# Side-chain changes at a nanobody interface with an ApaG domain

A lone cysteine, set in a β-strand, marks the site where a nanobody (VHH) meets its target, an ApaG domain from Verrucomicrobiae. All structures and binding outcomes described here are computed predictions, not measurements.

Target sequence: MYMPNLTAPADRPHPFVYFITIRNGSSLTVTVRARKWVVRQGNGEVIVVEGDGVVGQFPRLEPGGEFSYNSCHTVSHSGEAGGAYFVDTDDGQRFSVRIPPFRLELPQWV

Starting nanobody sequence: QVQLQESGGGLVAAGGSLRLSCAASGNLSGVISIGWYRQAPGKERELVASIFSGGITYYADSVKGRFTISRDNAKNTVYLAMASLKPEDTAVYYCAAMSYLLGPNGRSSGGVTYYWGQGTQVTVSS

Numbering is sequential along each chain and follows no antibody scheme. The cysteine is target C72, and its strand, which includes S68 to T74, meets the nanobody's framework as well as its binding loops, CDR1, CDR2 and CDR3. The CDRs also reach a target loop spanning M3 to R12. Each round mutates the incumbent, the best nanobody so far, and only mutations that improve on it are carried forward.

## Round 1: S109D

S109D in CDR3 leaves the modelled interface about level with the start. Serine and aspartate alike hydrogen-bond to target R12 through the backbone, and the new negative charge forms no salt bridge with that arginine.

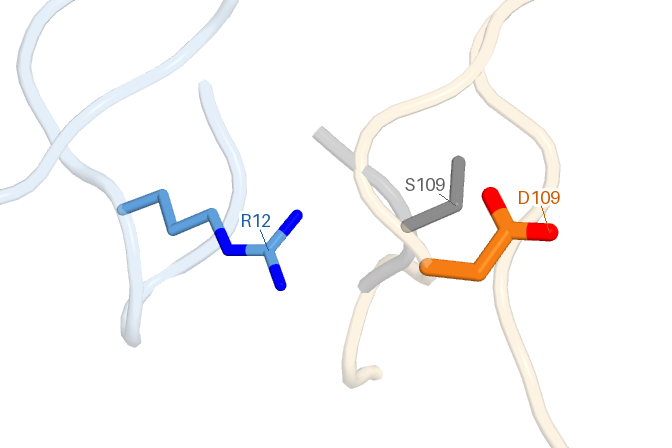
S109D beside target R12, with the old side chain in gray, the new one in orange and the target in blue. The close-ups each come from a single predicted structure, whose polar contacts are dashed; the description keeps to bonds found in a majority of the models.

## Round 2: Y114I

With Y114I in CDR3, the modelled interface holds steady. Isoleucine keeps the contact with target V55 but gives up the tyrosine's hydrogen bonds to target S71 and the N70 backbone. Those bonds may add little, although other contacts shift as well.

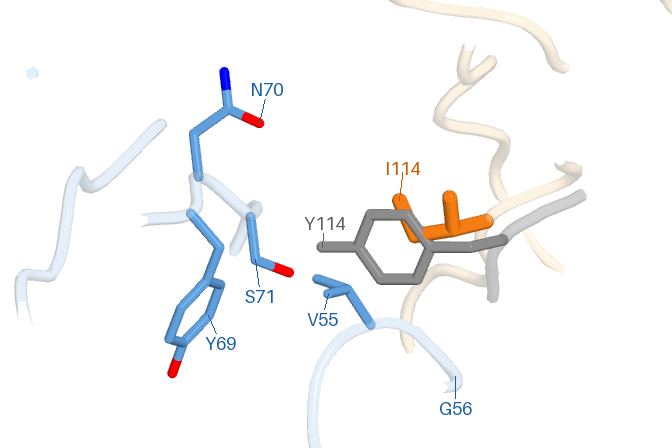
Y114I with target V55, N70 and S71.

## Round 3: S108W

The CDR3 mutation S108W makes little difference to the modelled interface. Serine lies against target P9 and R12, whereas tryptophan covers T7, A8 and P9 and loses the backbone hydrogen bond to R12. The large ring appears to trade one patch for another, and the starting design remains the incumbent.

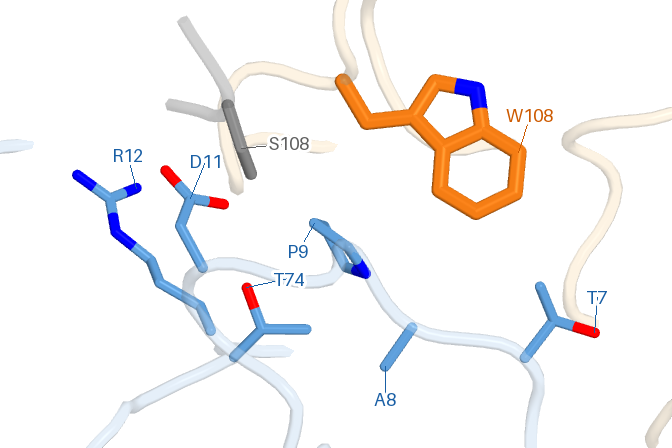
S108W with target T7, A8, P9 and R12.

## Round 4: G111V and V112L

When G111V and V112L enter CDR3 together, the modelled interface improves. Binder G111 only grazes target V49 and C72, and its valine replacement has no steady target contact. L112 rests on target C72, as V112 does. The longer leucine may fit the nonpolar cysteine better, or V111 may stiffen the loop, but their effects cannot be separated. Both mutations are carried forward.

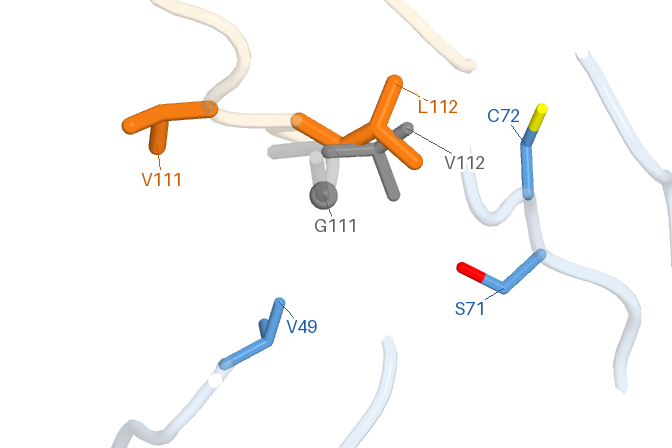
G111V and V112L with target V49, S71 and C72.

## Round 5: Y114F

Y114F improves the modelled interface and joins the incumbent. Removing the hydroxyl ends the hydrogen bonds to target N70 and S71, while the ring sits against target V55 and S71. Burying a hydroxyl means stripping it of water, and these bonds plausibly do not repay that cost. Since isoleucine only matched tyrosine, the ring itself also seems useful.

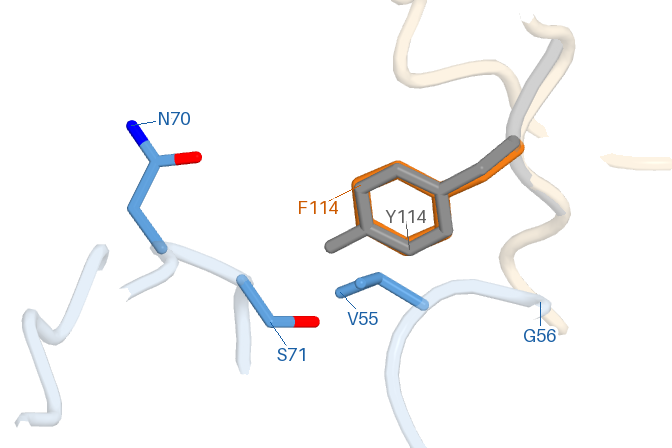
Y114F with target V55, N70 and S71.

## Round 6: S53A

The modelled interface is essentially unchanged by S53A in CDR2. Either side chain merely brushes target L6, so the serine hydroxyl seems to have little role in contacting the target.

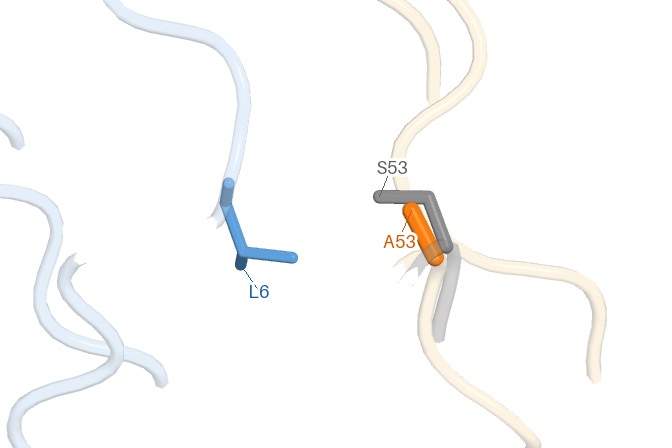
S53A beside target L6.

## Round 7: F52Q

After F52Q in CDR2, the modelled interface deteriorates sharply. The incumbent's phenylalanine lies on a hydrophobic patch formed by target M3, L6 and V17. The mutant cannot be placed on the target with confidence, so its contacts are unknown, but a polar amide is probably a poor substitute on such a surface.

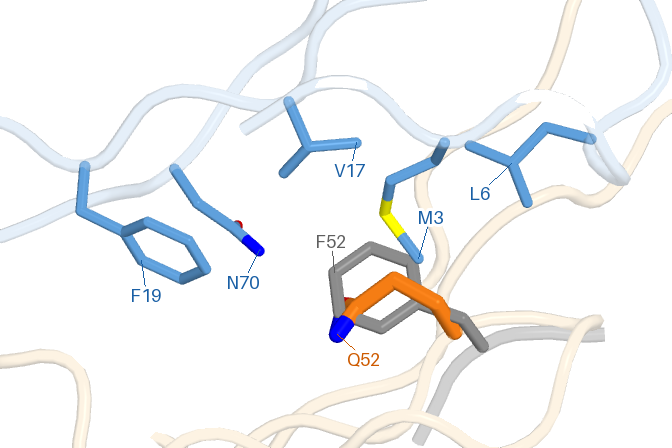
F52Q with target M3, L6, V17 and F19.

## Round 8: Y100W

Y100W in CDR3 yields an improved modelled interface and is kept. Like tyrosine, tryptophan touches target T7, A8, P9 and T74 and hydrogen-bonds to the T7 backbone. Its broader ring may cover the same surface more fully. The backbone of binder G110 also gains a hydrogen bond to target R12.

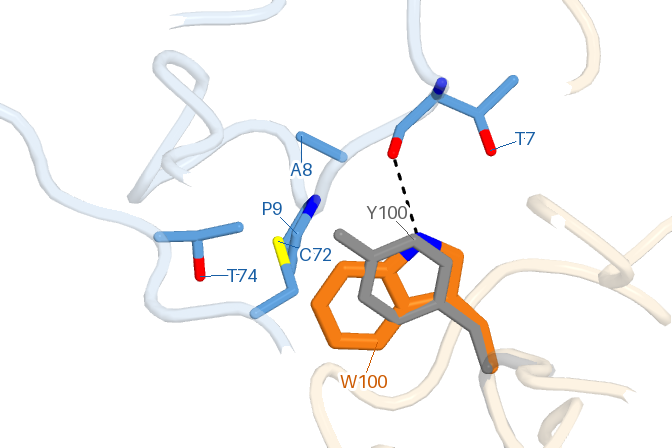
Y100W with target T7, A8, P9 and T74.

## Round 9: F52I and S53V

Pairing F52I with S53V in CDR2 makes the modelled interface deteriorate severely. I52 retains target M3 but no longer reaches L6 or V17, while V53 settles against target L6. Together with round 7, this suggests that the patch needs the reach of an aromatic ring, although the valine may share the blame.

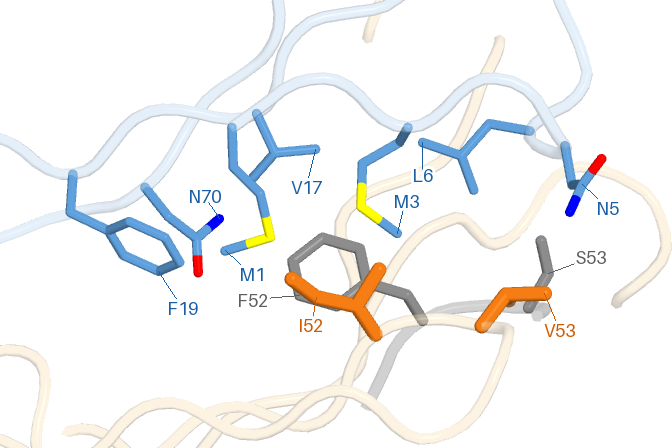
F52I and S53V with target M3, L6 and V17.

## Round 10: I34M

I34M in CDR1 has no appreciable effect on the modelled interface. Neither residue makes lasting contact with the target, and the exchange preserves the position's hydrophobic character.

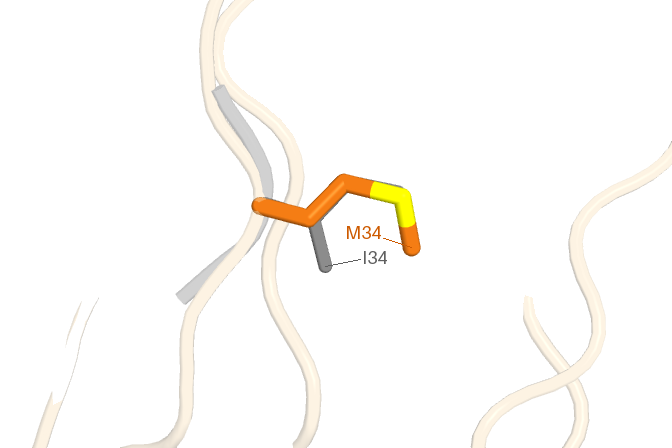
I34M, with no target residue near enough to be drawn.

## Round 11: Y58T and L112N

With Y58T in CDR2 and L112N in CDR3, the modelled interface deteriorates greatly. T58 still meets target F19, but without an aromatic face. N112 replaces leucine's nonpolar contact with target C72 by a hydrogen bond to its backbone. Each mutation removes hydrophobic surface, and either or both could be responsible.

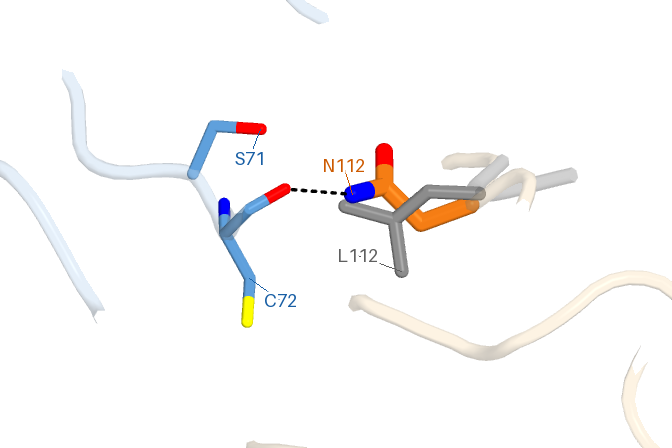
L112N with target S71 and C72.

## Round 12: G54N

The CDR2 mutation G54N leaves the modelled interface much as it is. Where glycine skims target L6, asparagine rests against it and hydrogen-bonds to the target P4 backbone. Binder I32 loses its own contact with L6, which may cancel the gain.

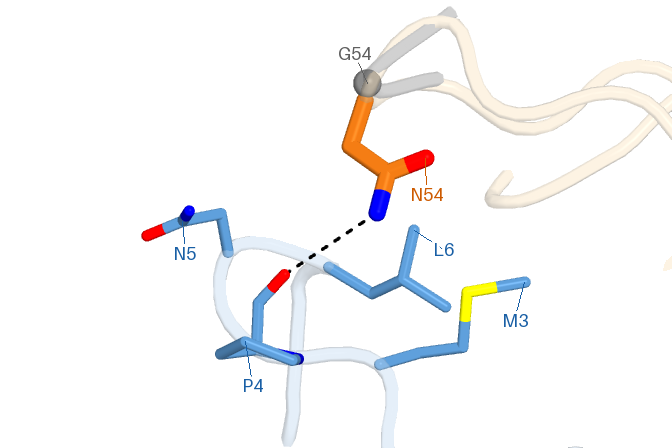
G54N with target P4 and L6.

## Round 13: I32R

I32R in CDR1 causes a large deterioration in the modelled interface. Isoleucine bridges target L6 and C72, whereas arginine contacts L6 and T7 and leaves the cysteine. Binder W100 also stops packing against target T7. A long, charged side chain seems ill suited to this nonpolar gap and may disturb the tryptophan.

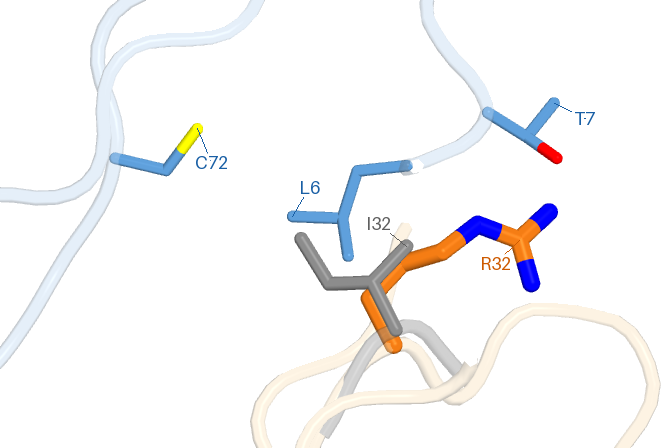
I32R with target L6, T7 and C72.

## Round 14: L112F

Under L112F, the modelled interface deteriorates steeply. Phenylalanine keeps target C72 and adds T74, but binder framework residues R45 and L47 lose backbone hydrogen bonds to target S68. The ring may be too bulky for a space that accepts valine or leucine, shifting the nanobody along the strand.

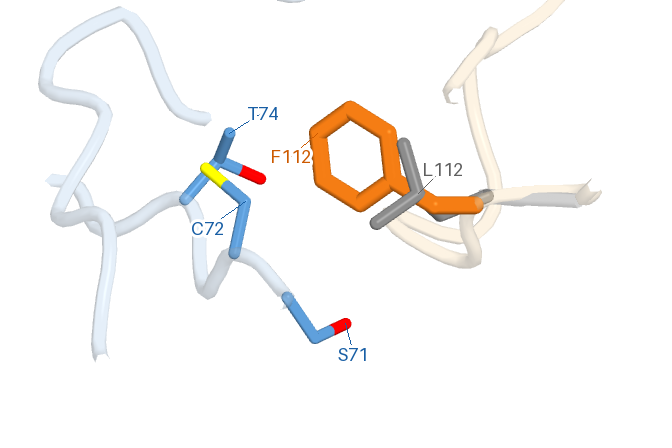
L112F with target S71, C72 and T74.

## Round 15: F114A

F114A makes the modelled interface deteriorate. Alanine still touches target V55 but falls short of S71. Binder M98 picks up V55 while losing target N70, a rearrangement that apparently does not make up for the missing ring.

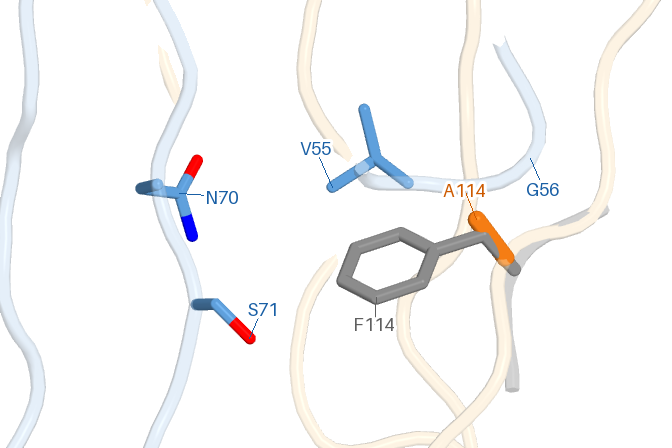
F114A with target V55, N70 and S71.

## Round 16: F114Q

With F114Q, the modelled interface also deteriorates. Glutamine keeps target V55 and loses S71, and binder R45 and L47 give up backbone hydrogen bonds to target S68. Isoleucine, alanine and glutamine all miss S71, which suggests that phenylalanine's advantage lies in reaching it without a polar group.

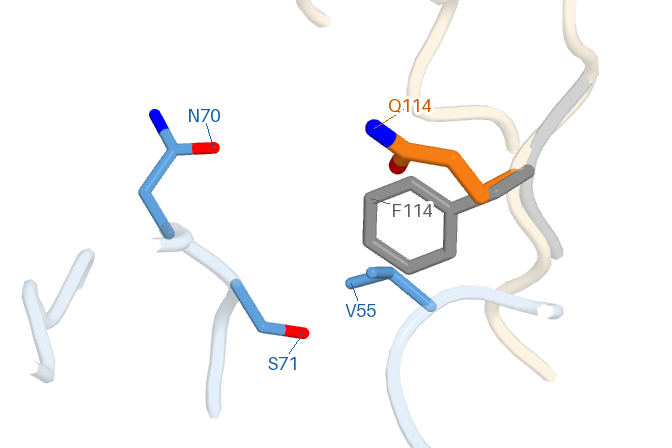
F114Q with target V55, N70 and S71.

## Round 17: S53A and G110E

Combining S53A in CDR2 with G110E in CDR3 leaves the modelled interface on a par with the incumbent's. A53 stays marginal to target L6, as in round 6. E110 forms a salt bridge with target R12 in place of glycine's backbone hydrogen bond, but also lies near target D11. Repulsion between these like charges may offset the attraction.

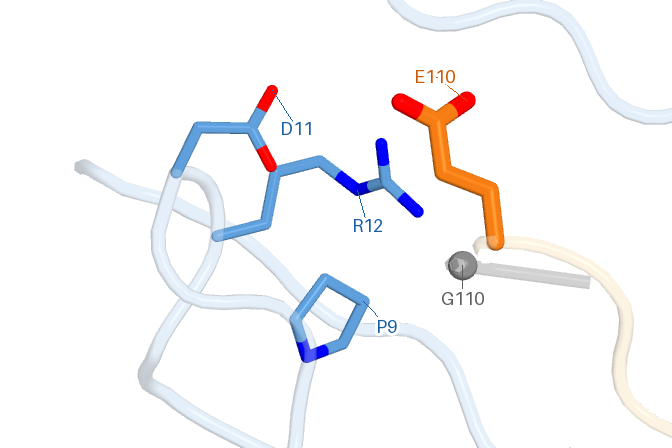
G110E with target P9, D11 and R12.

## Round 18: S108G

S108G produces no clear change in the modelled interface. In the incumbent, the serine only glances off target P9, and glycine has no persistent contact. With tryptophan also neutral earlier, side-chain size seems to matter little here.

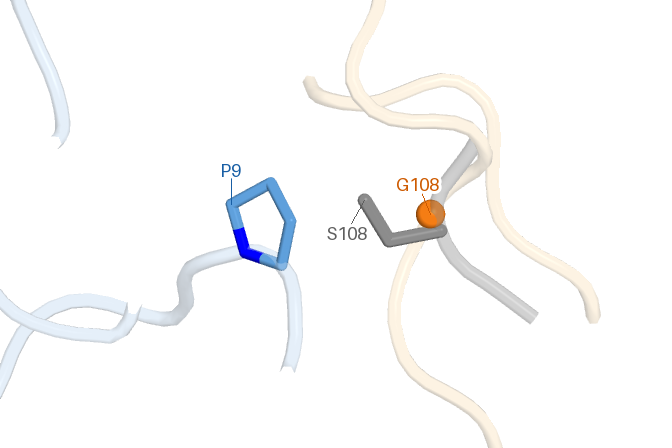
S108G beside target P9.

## Round 19: S50I

Following S50I in CDR2, the modelled interface deteriorates heavily. Serine's hydrogen bond to target N70 gives way to nonpolar contact with target F19 and N70, and binder R45 loses its backbone pairing with target S68. The branched side chain probably crowds the strand while depriving N70 of a polar partner.

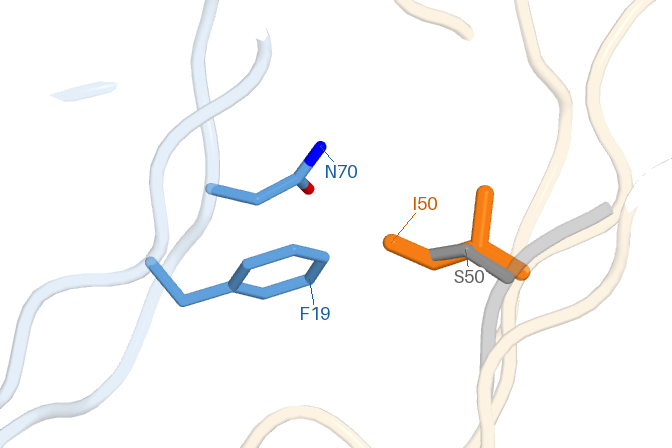
S50I with target F19 and N70.

## The design with Y100W, G111V, V112L and Y114F

The best design overall is the incumbent established in round 8, which combines the mutations of rounds 4, 5 and 8. Its modelled interface improves greatly on the starting one and is predicted with confidence.

Final nanobody sequence: QVQLQESGGGLVAAGGSLRLSCAASGNLSGVISIGWYRQAPGKERELVASIFSGGITYYADSVKGRFTISRDNAKNTVYLAMASLKPEDTAVYYCAAMSWLLGPNGRSSGVLTFYWGQGTQVTVSS

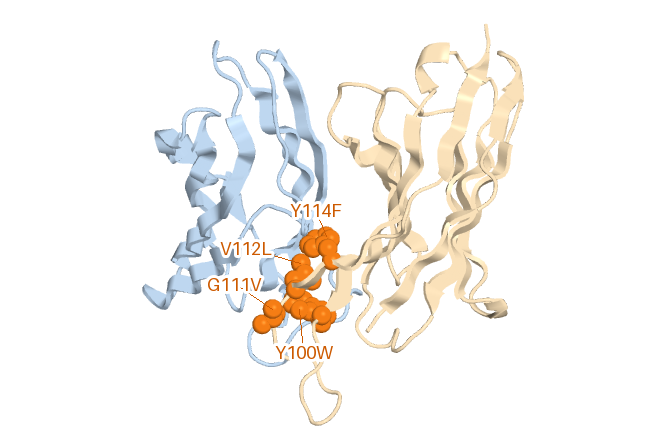
The final complex, with the target in pale blue, the binder in pale orange and the side chains that differ from the start as orange spheres.

## What this target wants from a binder

The predictions favor aromatic rings at three binder positions: phenylalanine at 52 against target M3, L6 and V17, tryptophan at 100 over target T7 to P9 and T74, and phenylalanine at 114 against target V55 and S71. Around target C72 they favor medium-sized aliphatic side chains, namely binder I32 and L112, the latter introduced together with V111. Binder Y58 covers target F19, although its contribution is never isolated.

The favored polar contacts are specific. Small binder S50 partners target N70, and the backbones of binder R45 and L47 pair with target S68. Framework residues Y37, E44 and W116 extend the modelled interface but remain untested.

The predictions argue against removing the ring at binder position 52 or 114, or placing arginine at 32, phenylalanine at 112 or isoleucine at 50. The mutations tried at 34, 53, 54 and 108 to 110 bring no predicted gain, even when they add a hydrogen bond or salt bridge. This site appears to reward nonpolar side chains sized to fit the existing contacts while leaving the backbone pairing intact.